Designing a minibinder against Vibrio pseudoazurin

A histidine, set in a loop just after two consecutive prolines, is the landmark of the surface we are looking at. It belongs to our target, pseudoazurin from Vibrio, and our binder is a small protein of 76 residues. Every structure and binding effect here comes from computation rather than measurement, and may be mistaken.

The target sequence, possibly one domain of the protein: MKKYLLLVSLLLQSTSLIAQEHKIKMLDFGKDGGMVFEPGFIAAEPGDKITFIPTTSGHFVRSSLVPNGATEWLSTMDEEYSITVEKEGVYVYYCPPHLSMAMLGVIQVGKASGKIQVTEKMKSFNRRQIMNKQRIWSYLEQVEWTEK

The starting binder: EISLKRLVLIIDDDDDSERIRIIALAVYRQIQELIENEEFTEEDLREFLRDQNEEFKDEGIVFIIKDGELRVRKIQ

Here is the predicted structure of the unmutated complex.
């Protein structure tokens, strides 16, 4: 009895040590309205895999912001696109033909710092959005910022 | 001056027409949505196209307004 409880506990802990895959759908319409990545915010850990699923056509992925030292993203239209996130911080990405409708998302990888700098950069990015201009702020509010 | 109510899309000849057509249709549909969902002026269209031309310059295409039409063509 106690041995099996320890084994179950160890298995549950070992799942937290394995890199996870996060799937993000590219949709003409979803929970947050028109032209969305769903979910629009995710929290990930270094070593996790992010996979963009072209659920409806006409979408691809480009990074707007990546942490220092991270590789910028650019996928092909309607491609199932995967990346491994290694650098800690905030990633912001979008669908280029649909940016004015705020087809965008936010990923926090591990610890996130530099809230003021990220916010200032995203004000410039937000000027390129005509509809749903609050969407990026609603996703950025979900980031847990570190005081370092 | 252009009529936003009658704006049509023209895709000029290029060697990668399927990809360019898909991008052009996505951008065109976005313009139609903007016209329907909020007041969208000719000046707004020109600003939007400047933004889109910067966004897609590495794809080798440009959006222009000519003779009251939205045109997409290859740079070269």

A script chooses the mutations, always in the binder, and each design is built on the running best and compared with it. We begin with the starting binder, which has no reliable predicted placement on the target.

Design 1. We mutate Ile23 to Lys and Val27 to Ile, both in the first helix, and get a poorer predicted binder. One mutation trades a hydrophobic side chain for a charge, and the other adds a little bulk. Neither version docks convincingly, so there are no contacts to explain the drop.

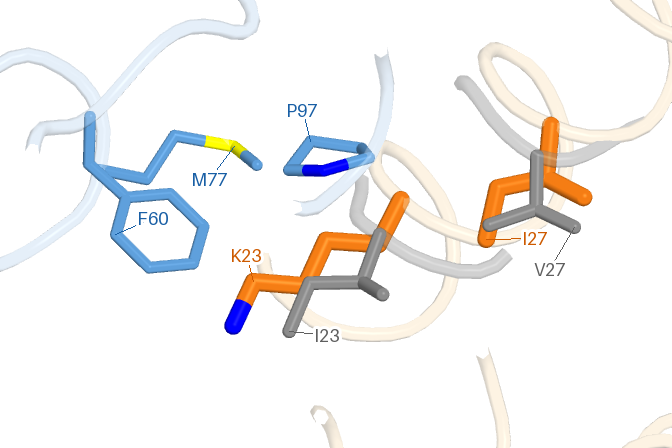
Ile23 to Lys and Val27 to Ile, with old side chains gray, new ones orange, and the target's Phe60, Met77 and Pro97 blue. Dashes in these pictures mark polar contacts in a single prediction; some don't hold up in repeat predictions, and the text doesn't count them.

Design 2. In the second helix, Gln52 to His and Glu55 to Asp give a poorer predicted binder. A flexible amide becomes a ring, and an acid loses some reach. The placement stays uncertain, and we cannot say which change matters.

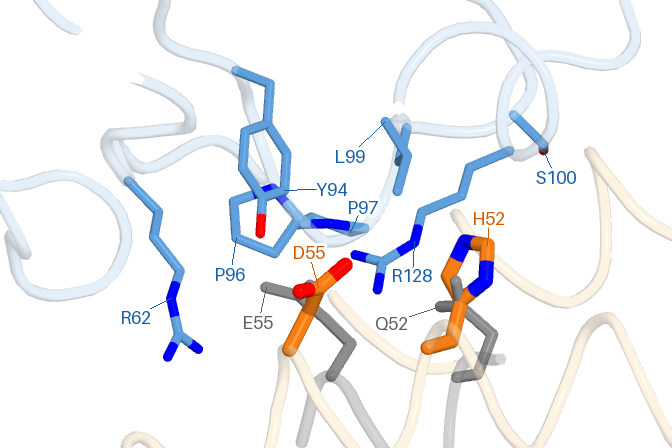
Gln52 to His and Glu55 to Asp, with target residues including Arg62, Tyr94, Pro96 and Arg128.

Design 3. With Gln30 to Glu and Asp51 to Thr, the design is a poorer predicted binder. The first helix gains a negative charge and the second loses one, but no dependable interface appears for us to interpret.

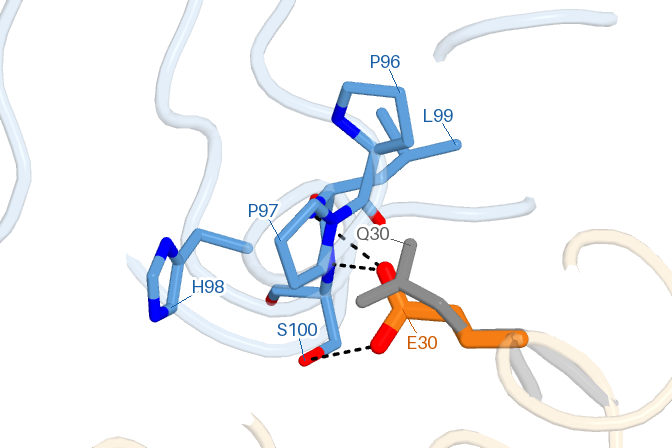
Gln30 to Glu near the target's Pro97, His98 and Ser100, with the old binder laid onto the new pose.

Design 4. Asn37 to Asp, in a loop, and Asp51 to Pro, in the second helix, leave us with about as good a predicted binder as before. Proline usually strains a helix, but with neither version settled on the target, this says little about what position 51 tolerates. We keep the starting sequence.

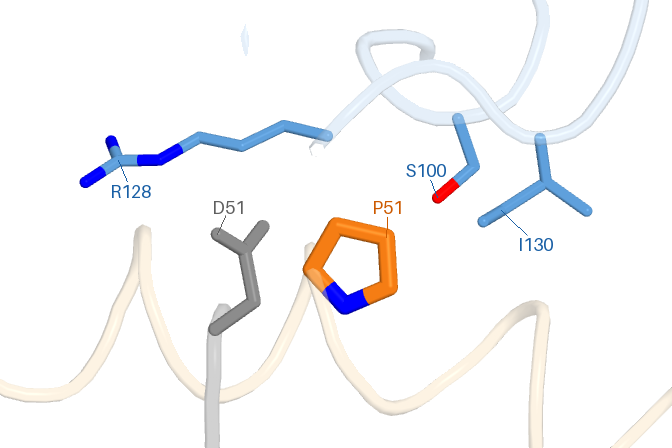
Asp51 to Pro, with the target's Ser100, Arg128 and Ile130.

Design 5. Gln52 to Leu, on its own, makes a poorer predicted binder. Leucine is similar in size but has no amide for hydrogen bonding. Its extra hydrophobic surface brings no convincing docking.

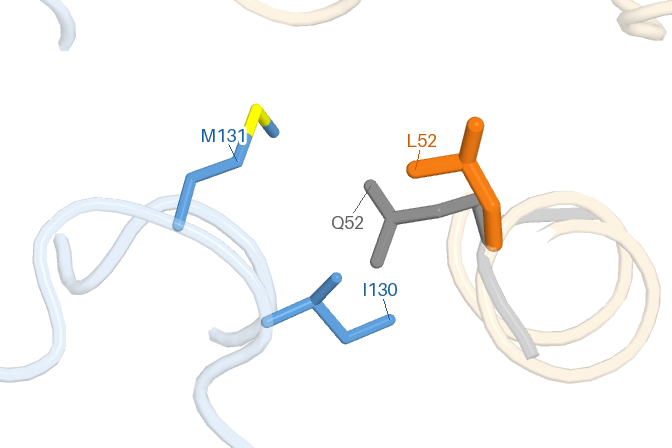
Gln52 to Leu near the target's Ile130 and Met131, with the old binder laid onto the new pose.

Design 6. Gln52 to Glu is a poorer predicted binder too. Glutamate keeps the shape but adds a charge and gives up the hydrogen-bond donor. Since leucine also fares worse, we might infer that the amide is useful, although no trustworthy contacts show this.

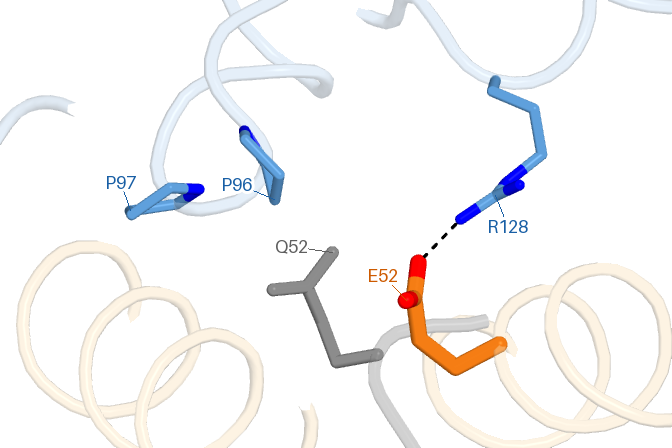
Gln52 to Glu, with the target's Pro96, Pro97 and Arg128.

Design 7. Glu33 to Phe, in the first helix, and Phe40 to Val, in a loop, produce a much better predicted binder. We now have a credible complex. Phe33 lies against the target's Met101 and Met131, while Val40 just grazes its Ile130 and Met131. Flexible methionines mold well around an aromatic ring and offer little to a carboxylate, which plausibly explains the gain, though the smaller residue at 40 may contribute. Both mutations enter the running best.

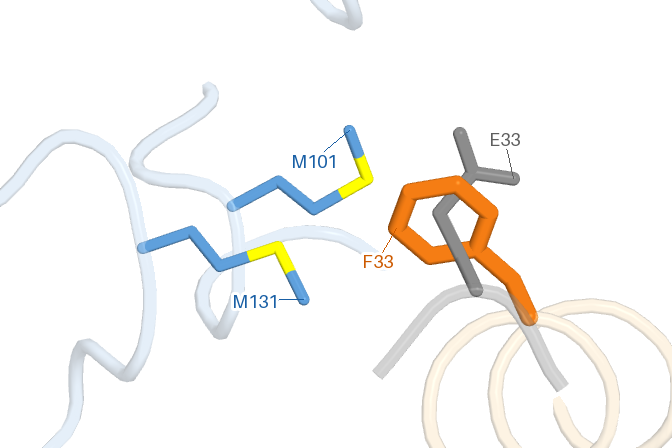
Glu33 to Phe, with the target's Met101 and Met131.

Design 8. Changing Phe33 to Met and Leu34 to His yields a much poorer predicted binder. Before, Phe33 covered the target's methionine pair and Leu34 leaned on its Ile130; now the docking is uncertain again. Replacing a flat ring with a flexible chain, and leucine with a more polar ring, probably spoils this hydrophobic fit, but we cannot divide the blame.

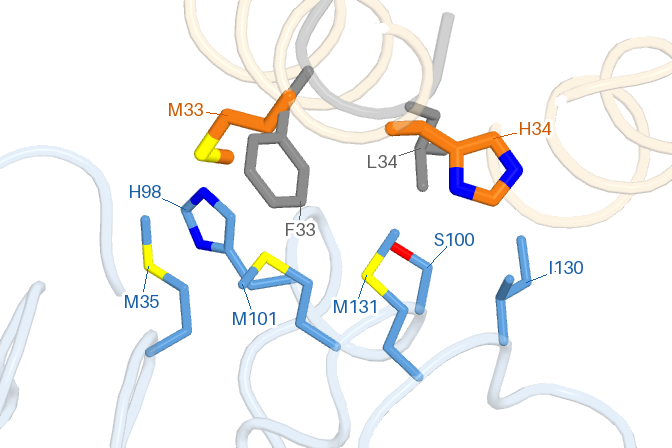
Phe33 to Met and Leu34 to His, laid onto the earlier pose, with target residues including Met101, Ile130 and Met131.

Design 9. Phe33 to Asn with Glu55 to Leu is a much poorer predicted binder. Look at what Glu55 does in the running best: it forms salt bridges with the target's Arg62 and Arg128, hydrogen-bonds to Tyr94, makes a backbone hydrogen bond with Arg62, and rests against Tyr94 and Pro96. Leucine cannot supply that charge, and asparagine is small and polar for the methionine patch. Either could account for the loss of a defined complex.

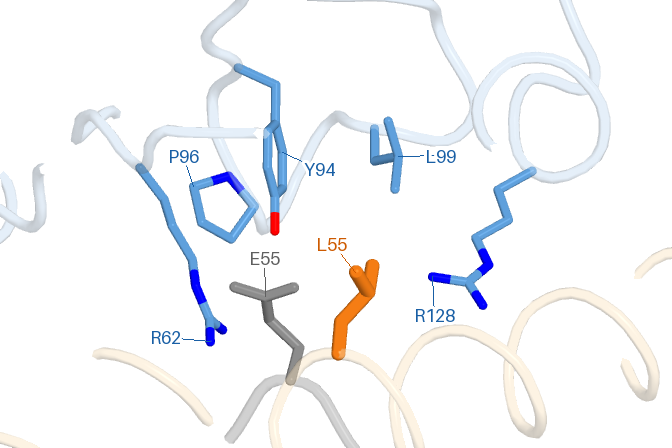
Glu55 to Leu, with the target's Arg62, Tyr94, Pro96 and Arg128.

Design 10. From Ala26 to Gly and Phe33 to Tyr we get a much poorer predicted binder, with no reliable placement. Glycine removes the methyl group that met the target's Pro97 and tends to loosen a helix. Tyrosine keeps the ring but brings a hydroxyl to the methionines. Every replacement of Phe33 so far has had a companion mutation, so the case for phenylalanine is suggestive only.

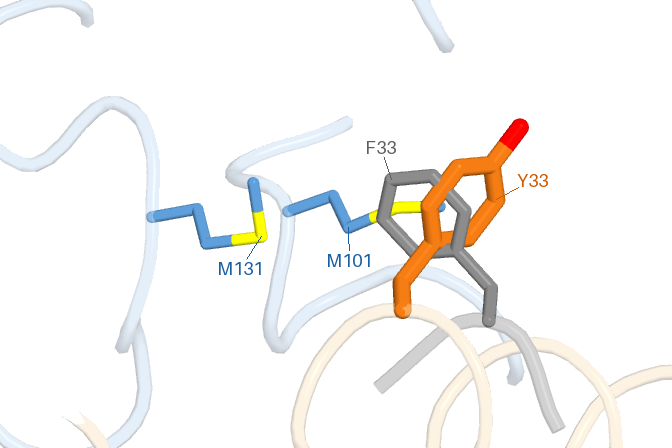
Phe33 to Tyr, with the target's Met101 and Met131.

Design 11. Ile23 to Val and Asp44 to Glu make a poorer predicted binder. Ile23, in the first helix, brushed the target's Met77, and the shorter valine loses steady touch with it. In the second helix, Glu44 sits against the target's Ile130 just as Asp44 did. The lost reach at 23 is the visible change, though it is not tested alone.

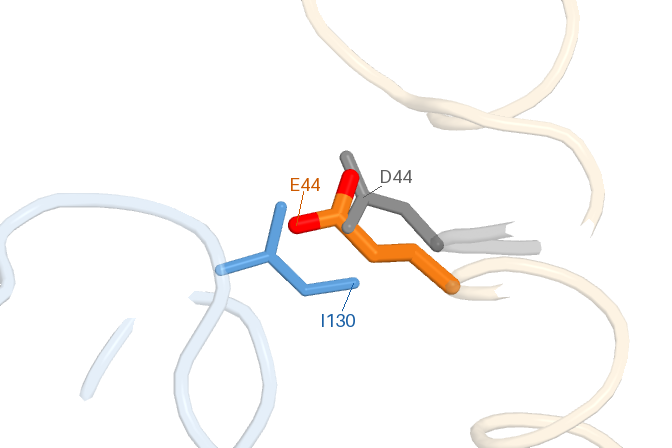
Asp44 to Glu, with the target's Ile130.

Design 12. Ile22 to Arg, in the first helix, and Glu59 to Ile, in the second, give a much better predicted binder. Like the isoleucine, Arg22 lies along the target's Met77, but it also forms a salt bridge with neighboring Asp78. A long hydrocarbon stem with a positive tip suits that pair nicely. Position 59 makes no lasting target contact either way, so the bridge is the likelier explanation, though unproven. We carry both forward in the running best.

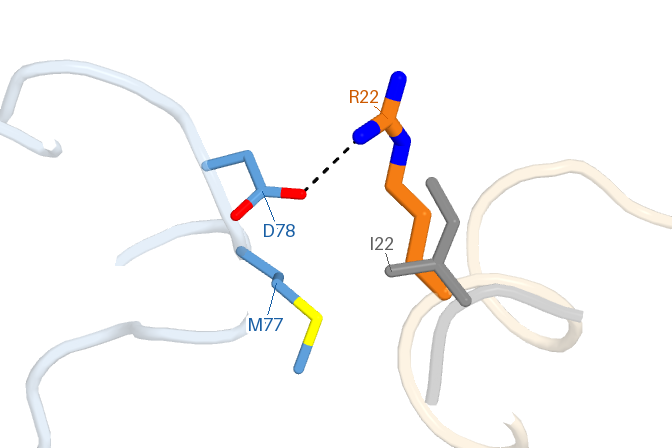
Ile22 to Arg, with the target's Met77 and Asp78.

Design 13. Phe48 to Val, in the second helix, is about an equal predicted binder. Valine keeps the contact with the target's Ser100 and adds Ile130. Elsewhere, the binder's Gln30 gains a hydrogen bond to the target's Pro97 backbone, Leu34 meets its Met131, and Asp51 presses against its Arg128. But the binder's Arg22 and Ala26 come away from the target's Met77. Gains and losses seem to cancel, and we keep Phe48.

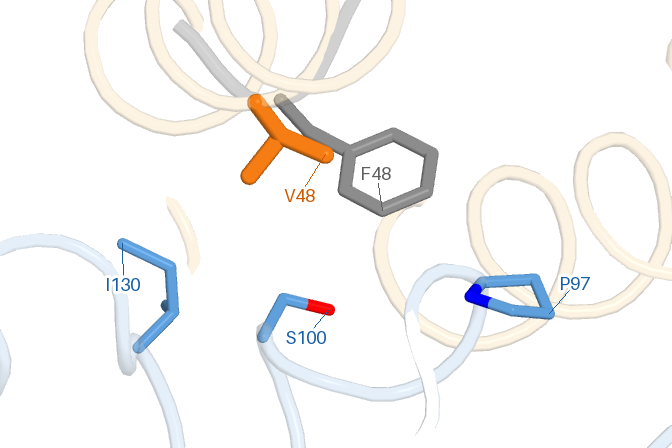
Phe48 to Val, with the target's Pro97, Ser100 and Ile130.

Design 14. Val40 to Phe and Phe56 to Val leave a much poorer predicted binder. Phe56, in the second helix, nestled against the target's Phe60 and Pro96, both good partners for an aromatic ring, and valine is probably too short to substitute. Position 40, which only skimmed the target's Ile130, also regains its original bulk. The docking becomes unreliable, and either mutation may be responsible.

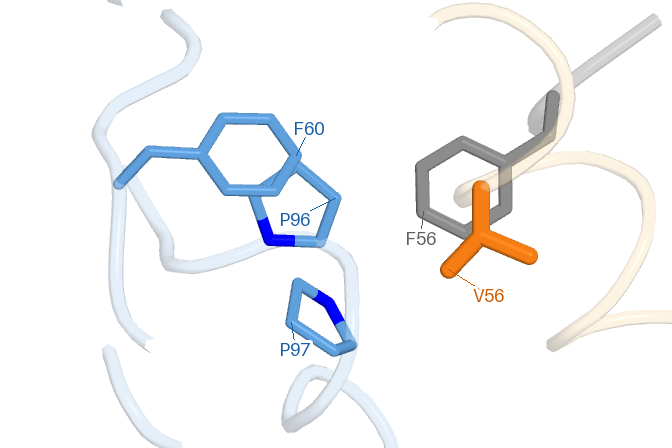
Phe56 to Val, with the target's Phe60, Pro96 and Pro97.

Design 15. Val27 to Ile, this time alone, is a better predicted binder. Valine only just reached the target's Pro97; isoleucine sits properly against it, and the binder's Phe56 now meets that proline too. The extra carbon appears to fill a small gap. The same mutation was in design 1, but alongside Lys23 and in a binder with no settled placement, so context matters. Ile27 joins the running best.

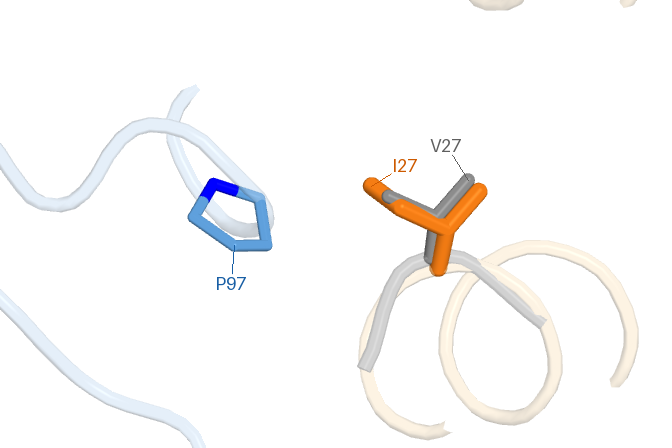
Val27 to Ile, with the target's Pro97.

Design 16. Asp13 to Glu and Glu39 to Lys, both in loops, result in a poorer predicted binder. One lengthens an acid and the other reverses a charge. Neither position holds a persistent contact with the target before or after, so the contacts do not explain this one.

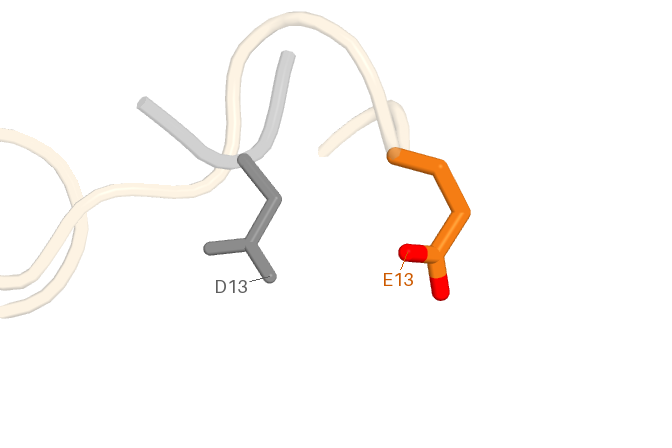
Asp13 to Glu, with the old binder laid onto the new pose and no target residue close enough to draw.

Design 17. With Asp44 to Ala and Asp51 to Arg, we have a much poorer predicted binder. Asp44 rested on the target's Ile130, and Asp51 formed a salt bridge with its Arg128; now there is no dependable complex. Putting a positive charge opposite that arginine should turn attraction into repulsion. That is the natural suspect, although shortening residue 44 may also cost something.

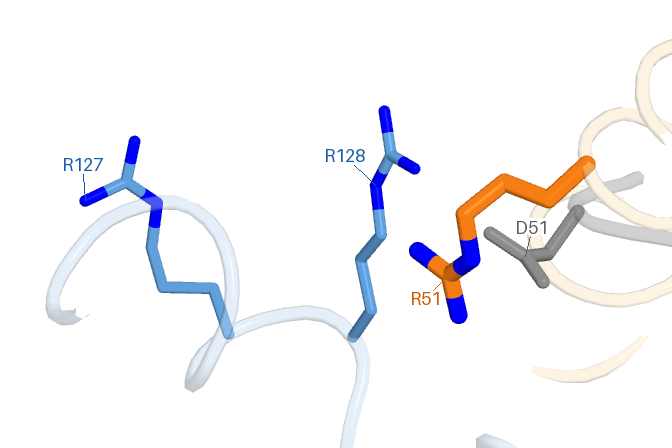
Asp51 to Arg, with the target's Arg127 and Arg128.

Design 18. Arg19 to Met, in the first helix, and Gly68 to Asn, in a loop, make a much poorer predicted binder. Neither original residue steadily touched the target. Met19 now makes glancing contact with the target's Met77, while Asn68 stays clear. Meanwhile the binder's Ala26 loses Met77 and its Gln30 loses the target's His98, our landmark histidine. The first helix may have shifted, but these changes only partly explain so large a drop.

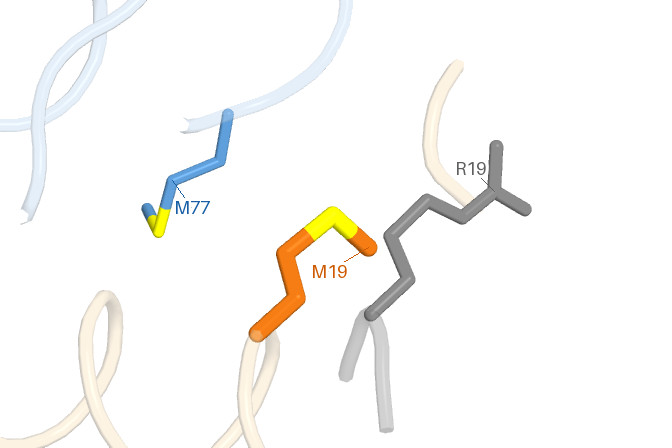
Arg19 to Met, with the target's Met77.

Design 19. Phe48 to Val, now with Ile27 present, is a poorer predicted binder. Again valine touches the target's Ser100 and Ile130, the binder's Gln30 bonds to the target's Pro97 backbone, and Leu34 reaches its Met131. Again the binder's Ala26 loses the target's Met77, and this time Asp51 gains nothing. A trade that was even in design 13 seems unfavorable here, though the contacts do not settle why.

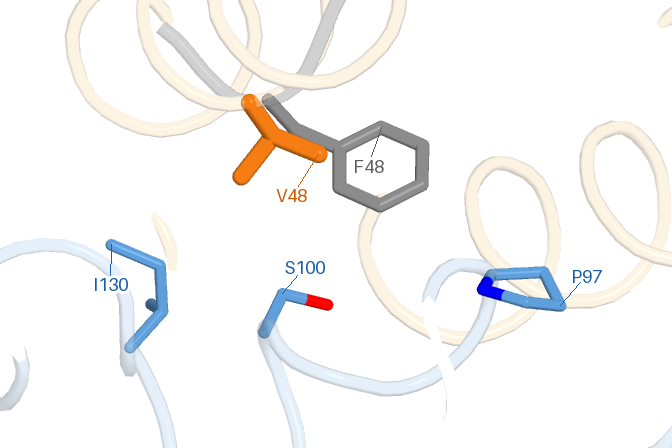
Phe48 to Val in the Ile27 background, with the target's Pro97, Ser100 and Ile130.

The overall best is design 15, which carries Ile22 to Arg, Val27 to Ile, Glu33 to Phe, Phe40 to Val and Glu59 to Ile. It is a much better predicted binder than the start, and its interface is modelled with confidence.

The final binder: EISLKRLVLIIDDDDDSERIRRIALAIYRQIQFLIENEEVTEEDLREFLRDQNEEFKDIGIVFIIKDGELRVRKIQ

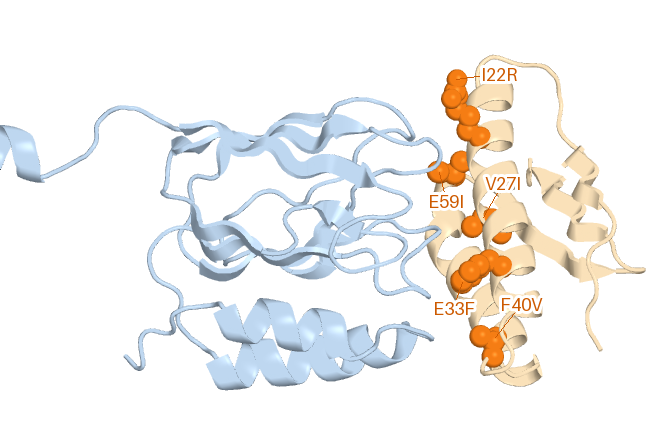
The whole final complex, with the target pale blue, the binder pale orange, and side chains that differ from the start as orange spheres.

So what does this target want? The predictions favor two helices covering a hydrophobic surface, with matched charges beside it. On the binder's first helix, they favor Arg22 for the target's Met77 and Asp78, Ile23 and Ala26 against Met77, and Ala26 and Ile27 against Pro97. The binder's Gln30 touches the target's His98 and Met101 and hydrogen-bonds to Ser100, while Phe33 covers Met101 and Met131.

On the second helix, the predictions favor acids at 51 and 55: both pair with the target's Arg128, and Glu55 also engages its Arg62 and Tyr94. The binder's Gln52 offers an amide to the target's Pro96 backbone, and Asp44 rests on its Ile130. Aromatic rings suit 48, against the target's Ser100, and 56, against its Phe60 and Pro97.

The predictions argue against charged or polar groups facing the methionine pair, losing the acids opposite the arginines, and shrinking the hydrophobic side chains at 23, 26, 48 or 56. Much of that advice rests on paired mutations. The cleanest single lesson is that a little more hydrophobic bulk against the target's Pro97 improves predicted binding.